Mutations in a minibinder directed at MraZ

A methionine on a loop of MraZ, a transcriptional regulator from Bacillota, is the focus of the site examined here. Side chains from all three helices of the starting 63-residue minibinder gather around it.

Target sequence: MALTALMGTYHHNIDAKGRMSFPTKLRDLLGGEFYVTKSINQKCLTIYSKSEWEKLANKIAELPDSMGGLDIKRWLFSGAGELVPDKQGRVLIPSDLREFAGLKKDVVVIGLDDKAEIWDKELWDAQQSNMDMSAMLAAMQQLGI

Starting binder: SPRNFPPGMTLLLLLIEGSDEVVRLVRRFMREIKEGGFPAEERYRRFDELMREVAAARARAAQ

Predicted starting complex, target first:
Amino acid sequence: MALTALMGTYHHNIDAKGRMSFPTKLRDLLGGEFYVTKSINQKCLTIYSKSEWEKLANKIAELPDSMGGLDIKRWLFSGAGELVPDKQGRVLIPSDLREFAGLKKDVVVIGLDDKAEIWDKELWDAQQSNMDMSAMLAAMQQLGI
Amino acid sequence: SPRNFPPGMTLLLLLIEGSDEVVRLVRRFMREIKEGGFPAEERYRRFDELMREVAAARARAAQ
Repeated sequence: MALTALMGTYHHNIDAKGRMSFPTKLRDLLGGEFYVTKSINQKCLTIYSKSEWEKLANKIAELPDSMGGLDIKRWLFSGAGELVPDKQGRVLIPSDLREFAGLKKDVVVIGLDDKAEIWDKELWDAQQSNMDMSAMLAAMQQLGI
Repeated sequence: SPRNFPPGMTLLLLLIEGSDEVVRLVRRFMREIKEGGFPAEERYRRFDELMREVAAARARAAQ
């Protein structure tokens, strides 16, 4: 296993125009450009490297339009954007994505192996308080651990 | 429930997270739907059958 996994929890601020510093360790692994979209299943944003974005896009392209594939394309691709950090390492988060994720001033960026997420700080704290015990215990019971 | 969750999202998540067997089942289903021209009732019935097959495959892998 390569030591290229996206890891860690980073606390940052986003300004009124939607600019934020992006964690240097994650930027180094993601490359000179990376992609942002709405999370499939959480009220947050998901960050993909170019290669991981291409893998996701290929899977979405396989979906039958008659079983919701077109709706998925409309929802994910129309909101997706390329992020290219400036010389100070800042990226601009589009306003529609900031609204989707409820981003205010304080944000949390987390690494999750092959992707990263951007959360509103308050929503992240609420999620962690509610999910750490119940989700972990449920998963462990399902796996017999 | 699967009925309250769009089938397209379910299929996508199975393609992302599924085992090789689950992915093969999902791709067979998707090919049949694309080629068959089925009315909605039949498409959803076949989707329910797929979900039962996925559950069975997961149960075998957990042994």

That methionine is the target's Met67, and the same loop carries Glu62's neighbours Leu63 and Pro64. Nearby lie the target's helical Leu56, Lys59, Ile60 and Ile72, and Ile40 on another loop. All structures and changes in binding come from computation, not from experiment. Each step mutates the binder and is compared with the incumbent, the best design up to that point.

Step 1. Glutamate in place of Arg27 is predicted to be damaging. The arginine, on helix 2, forms a salt bridge with target Glu62, whereas the glutamate finds no lasting partner, probably because like charges now face each other. Binder Leu12 also loses target Lys59, and binder Arg43 loses its hydrogen bond to the backbone of target Ser66.

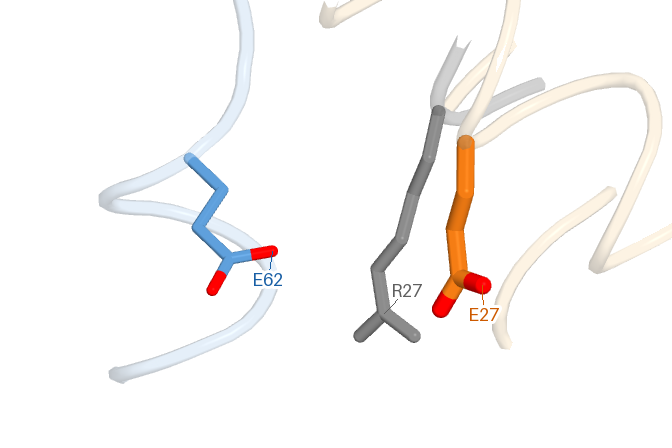
Glutamate in place of Arg27 beside target Glu62, with the old side chain gray, the new one orange and target residues blue, as in all close-ups. These views use one predicted model apiece and draw its polar contacts as dashes; the text follows the consensus of the predictions, so the two can differ.

Step 2. Tyrosine in place of both Ile16 and Met30, with tryptophan in place of Ile33, is predicted to be severely damaging. In the incumbent, Ile16 touches target Leu56, Met30 lies along target Glu62, Leu63 and Pro64, and Ile33 meets target Pro64 and Met67. The variant cannot be placed reliably, and three bulky rings may simply overfill the interface.

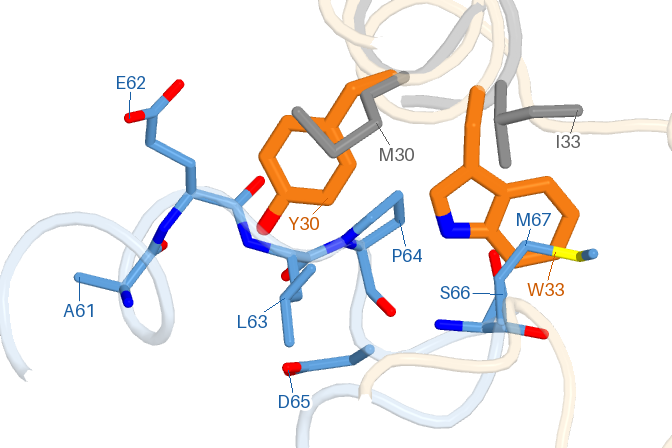
Tyrosine in place of Met30 and tryptophan in place of Ile33, overlaid on the incumbent's pose near target Glu62, Pro64 and Met67.

Step 3. Severe damage is also predicted for asparagine in place of Gly8 with tyrosine in place of both Leu12 and Met30. Gly8 makes a backbone hydrogen bond to target Met67, and Leu12 nestles against target Lys59, Ile60 and Leu63. No dependable binding mode emerges. Each replacement is larger, so crowding is plausible, though its source is unresolved.

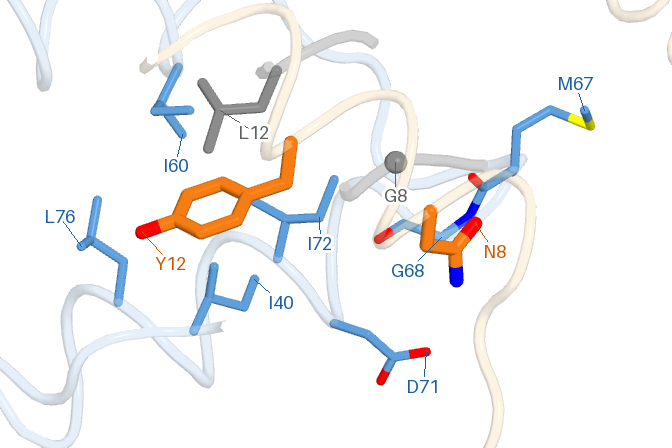
Tyrosine in place of Leu12 and asparagine in place of Gly8, with target Ile60, Met67 and Ile72.

Step 4. The combination of methionine in place of Leu11, lysine in place of Leu12 and glutamine in place of Arg43 is predicted to be highly damaging. Leu11 only grazes the target, but Leu12 occupies a largely nonpolar patch and Arg43, on helix 3, rests on target Ser66 and Met67. The new arrangement is uncertain; a positive charge among hydrophobic residues and near target Lys59 is one possible cause.

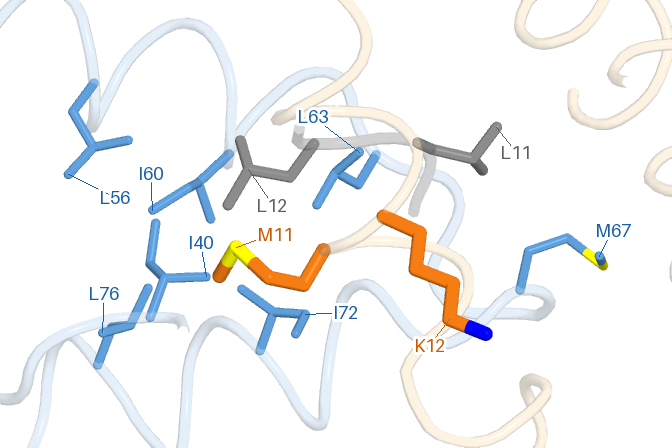
Lysine in place of Leu12 and methionine in place of Leu11, overlaid on the incumbent's pose near target Ile60, Leu63 and Met67.

Step 5. Glutamate in place of Leu11, lysine in place of Arg27 and isoleucine in place of Arg43 are together predicted to be very damaging. Lysine could in principle still pair with target Glu62, but isoleucine's side chain cannot hydrogen-bond to target Ser66, and glutamate brings a charge near target Leu63. Without a trustworthy model of the complex, these explanations remain tentative.

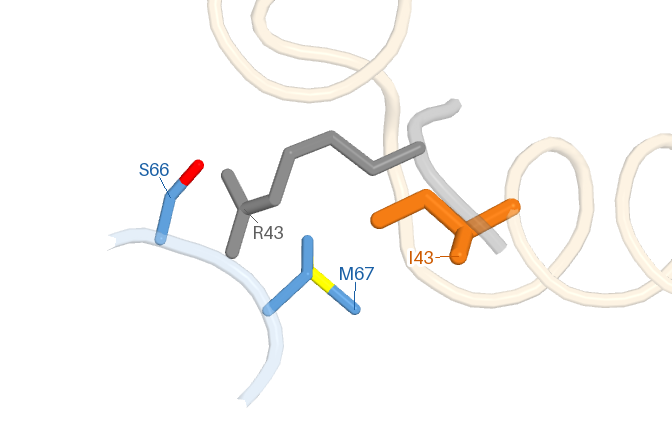
Isoleucine in place of Arg43, with target Ser66 and Met67.

Step 6. Glutamine in place of Leu13 is predicted to be tolerated, with little change either way. The leucine leans on target Ile40, while the glutamine makes no persistent contact, suggesting that this packing contributes little. The incumbent keeps its leucine.

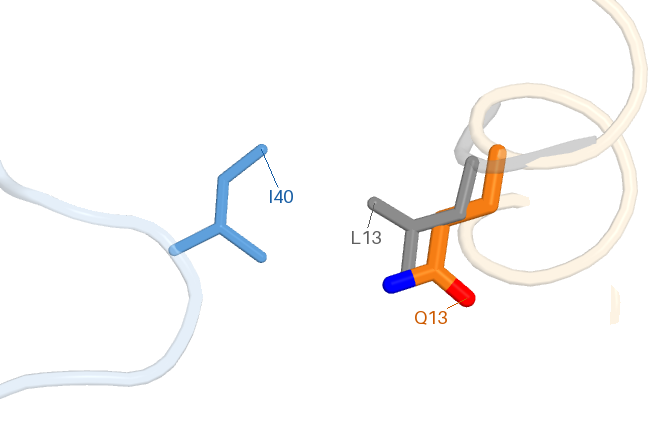
Glutamine in place of Leu13, with target Ile40.

Step 7. With methionine in place of Phe29, the predicted effect is neutral. The ring's contact with target Met67 disappears, perhaps affordably because several other binder residues still surround that side chain. The mutation is not carried forward.

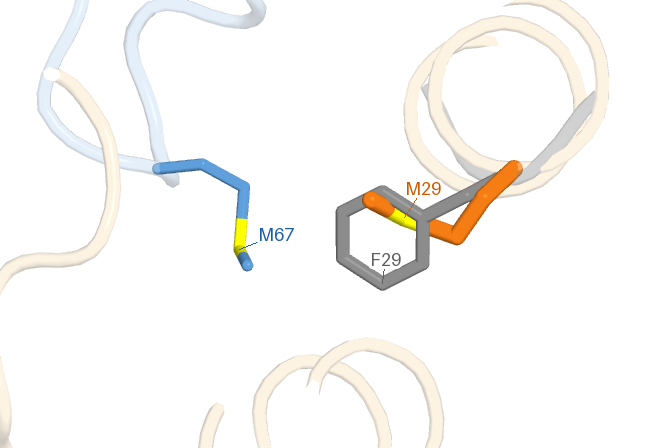
Methionine in place of Phe29, with target Met67.

Step 8. Glutamine in place of Leu11, lysine in place of Ile33 and leucine in place of Phe47 are predicted to be heavily damaging as a set. Ile33 and Phe47 both cover target Met67, which Leu11 also brushes. The variant's position on the target is unclear. Making the methionine's surroundings more polar and less complete may cost more than removing one contact.

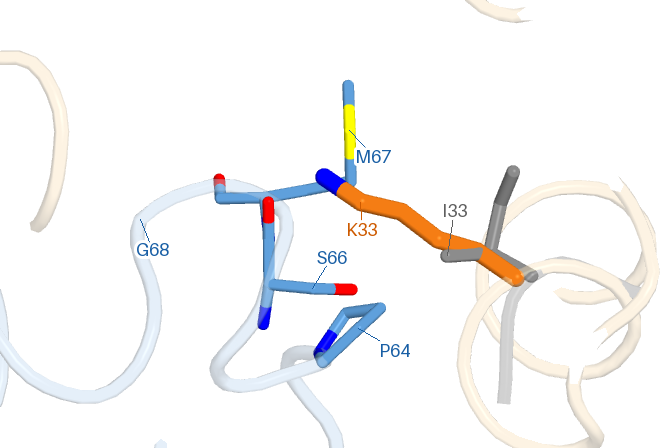
Lysine in place of Ile33, overlaid on the incumbent's pose near target Pro64, Ser66 and Met67.

Step 9. Isoleucine in place of Pro7, threonine in place of Ile16 and valine in place of Met30 are predicted to be tolerated, leaving the incumbent standing. Ile7 still meets target Met67, Thr16 only skims target Leu56 and Lys59, and Val30 retains just target Pro64. Binder Phe5 newly engages target Asp71, Ile72 and Trp75. That gain may be offset by losses along helix 1: Gly8's hydrogen bond, Leu12's contact with target Leu63 and Leu15's with target Lys59.

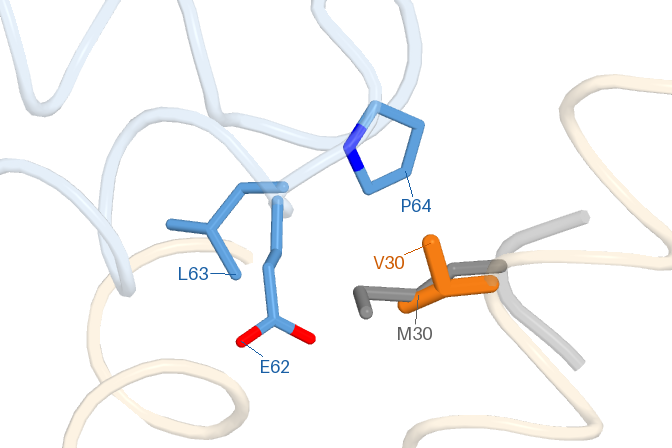
Valine in place of Met30, with target Glu62, Leu63 and Pro64.

Step 10. For phenylalanine in place of both Leu11 and Leu13, with valine in place of Leu15, the prediction is severe damage. The original leucines respectively graze the target's Met67 loop, touch its Ile40 and lie against its Lys59. No convincing complex results. Two added rings and a shorter, branched side chain may spoil the fit of helix 1.

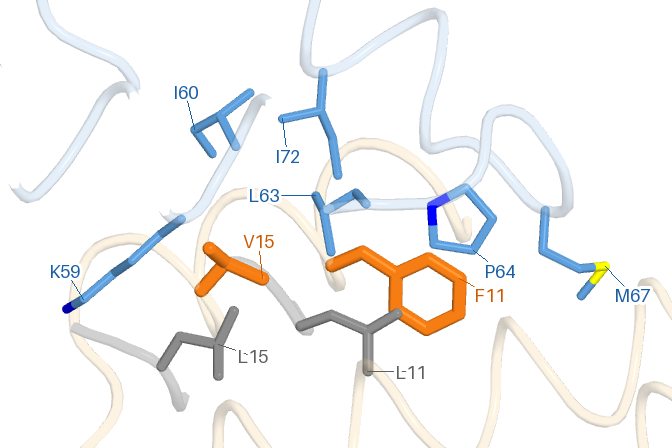
Valine in place of Leu15 and phenylalanine in place of Leu11, with target Lys59, Leu63 and Met67.

Step 11. Proline in place of Leu11, methionine in place of Leu15 and phenylalanine in place of Met30 are predicted to be strongly damaging, and the binder's placement becomes doubtful. Proline can disrupt helix 1, which holds Leu15 against target Lys59. An aromatic residue at position 30, beside target Pro64, again accompanies a large loss, although never as the sole mutation.

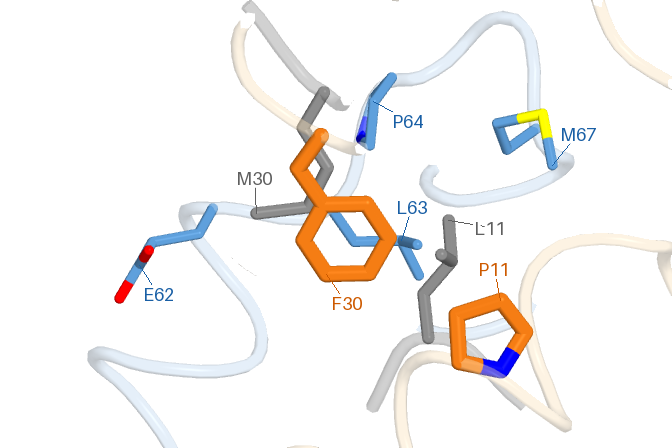
Phenylalanine in place of Met30 and proline in place of Leu11, with target Glu62, Leu63, Pro64 and Met67.

Step 12. Tyrosine in place of Met9, histidine in place of Arg27 and phenylalanine in place of Lys34 are jointly predicted to be very damaging. Met9 fits against target Ile40 and Ile72, while Arg27 and Lys34 hold the side chain and backbone of target Glu62. The model settles on no reliable orientation, possibly because the rings reproduce neither methionine's flexibility nor those polar links.

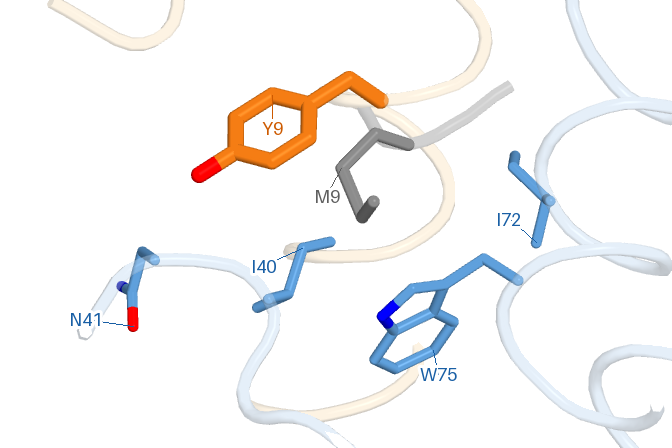
Tyrosine in place of Met9, with target Ile40, Asn41, Ile72 and Trp75.

Step 13. Isoleucine in place of Pro7, glutamine in place of Leu13 and asparagine in place of Met30 are predicted to be advantageous, and all three enter the incumbent. Ile7 stays on target Met67, Gln13 hydrogen-bonds to target Asn41, and Asn30 keeps only target Pro64. Binder Phe5 reaches target Asp71, Ile72 and Trp75, as in step 9, which also combines Ile7 with a smaller residue 30. These gains apparently outweigh losing the hydrogen bonds of Gly8 and Arg43 and Leu12's contact with target Leu63, but no single mutation can be credited.

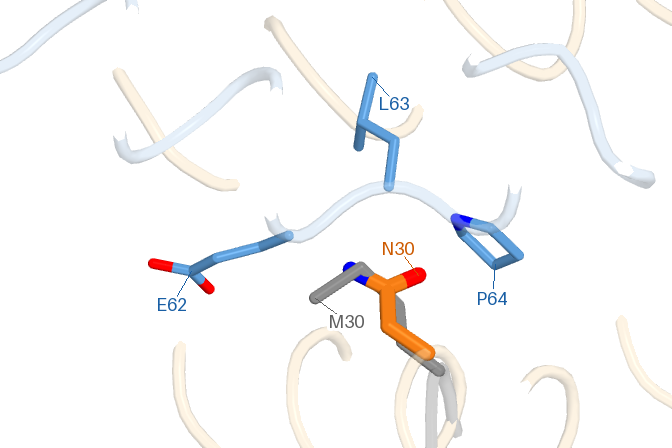
Asparagine in place of Met30, with target Glu62, Leu63 and Pro64.

Step 14. Tyrosine in place of Glu17 is predicted to be advantageous and is carried forward. The glutamate, in the loop after helix 1, has no stable partner. The tyrosine rests on target Ile40 and hydrogen-bonds to target Asn41, suiting a spot that offers both nonpolar and polar groups. Binder Met9 gains target Trp75 and Gln13 bonds to the backbone of target Ile40, although Leu12 loses a contact with target Leu56.

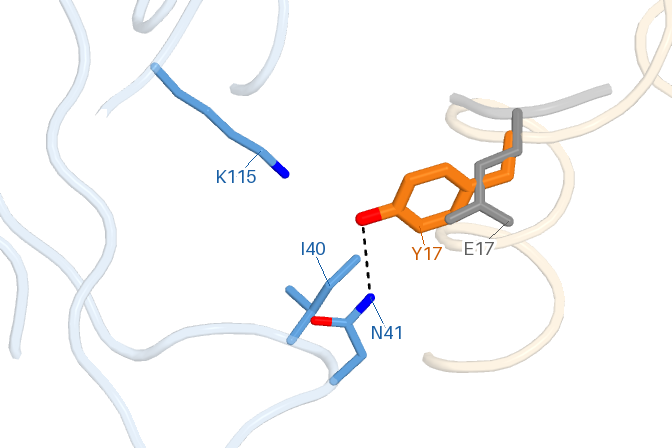
Tyrosine in place of Glu17, with target Ile40, Asn41 and Lys115.

Step 15. Leucine in place of Phe5, proline in place of Ile7 and valine in place of Leu15 are predicted to be severely damaging. Leu5 abandons target Asp71, Ile72 and Trp75, Val15 scarcely reaches target Lys59, and Leu12 loses that lysine. Pro7 still touches target Met67, and the contacts surrendered in step 13 return. They evidently fail to compensate for the reduced packing at positions 5 and 15.

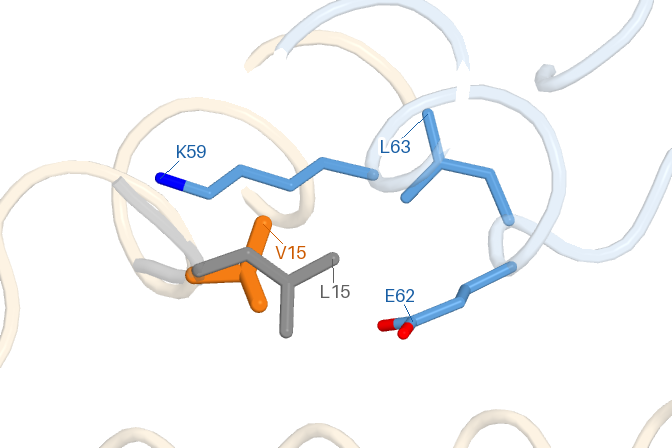
Valine in place of Leu15, with target Lys59, Glu62 and Leu63.

Step 16. Large damage is predicted for glutamine in place of both Phe5 and Phe47, with valine in place of Met9. Gln5 merely brushes target Asn41, and Val9 keeps target Ile40 but loses Ile72 and Trp75. Gln47 remains on target Met67 and Leu12 regains target Leu56, but the hydrogen bonds of Gln13 and Tyr17 disappear. Uncovering the target's Ile72 and Trp75 is a likely contributor.

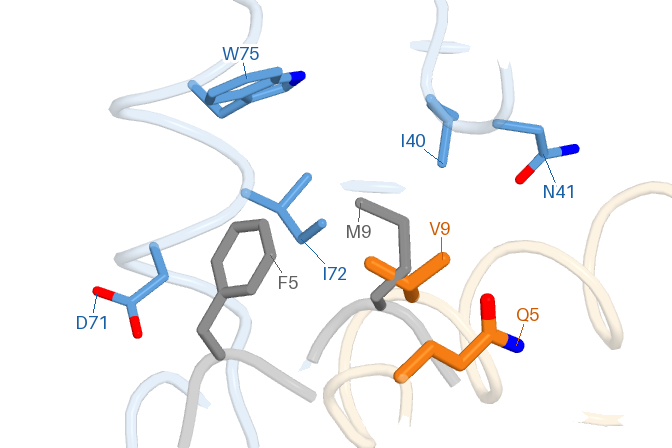
Valine in place of Met9 and glutamine in place of Phe5, with target Ile40, Ile72 and Trp75.

The best design overall is that of step 14, carrying Ile7, Gln13, Tyr17 and Asn30. Its interface is modelled with confidence, and it is predicted to bind far better than the starting design.

Final binder: SPRNFPIGMTLLQLLIYGSDEVVRLVRRFNREIKEGGFPAEERYRRFDELMREVAAARARAAQ

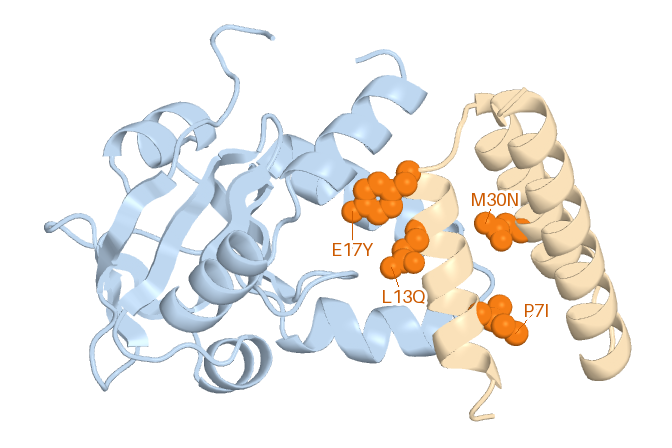
The final complex, with the target pale blue, the binder pale orange and side chains that differ from the start as orange spheres.

The predictions favor a binder that covers two nonpolar areas of MraZ. Target Ile72 and Trp75 suit an aromatic ring at binder position 5 and a long, flexible side chain at position 9. Target Met67 suits a mostly hydrophobic enclosure, supplied by binder Ile7, Phe29, Tyr44 and Phe47 with Arg43 alongside, though Phe29 appears replaceable. Leucines at binder positions 12 and 15 lie against target Lys59, and Ile33 against target Pro64.

The favored polar contacts are a positive residue at binder position 27 opposite target Glu62, binder Lys34 on the neighbouring target backbone, and binder Gln13 and Tyr17 at target Ile40 and Asn41. Binder position 30 accepts a modest side chain. The clearest thing to avoid is a negative charge at position 27. On evidence from combined mutations only, the predictions also disfavor rings at position 30, bulky or charged residues at position 12, and smaller side chains at positions 5, 9 and 15.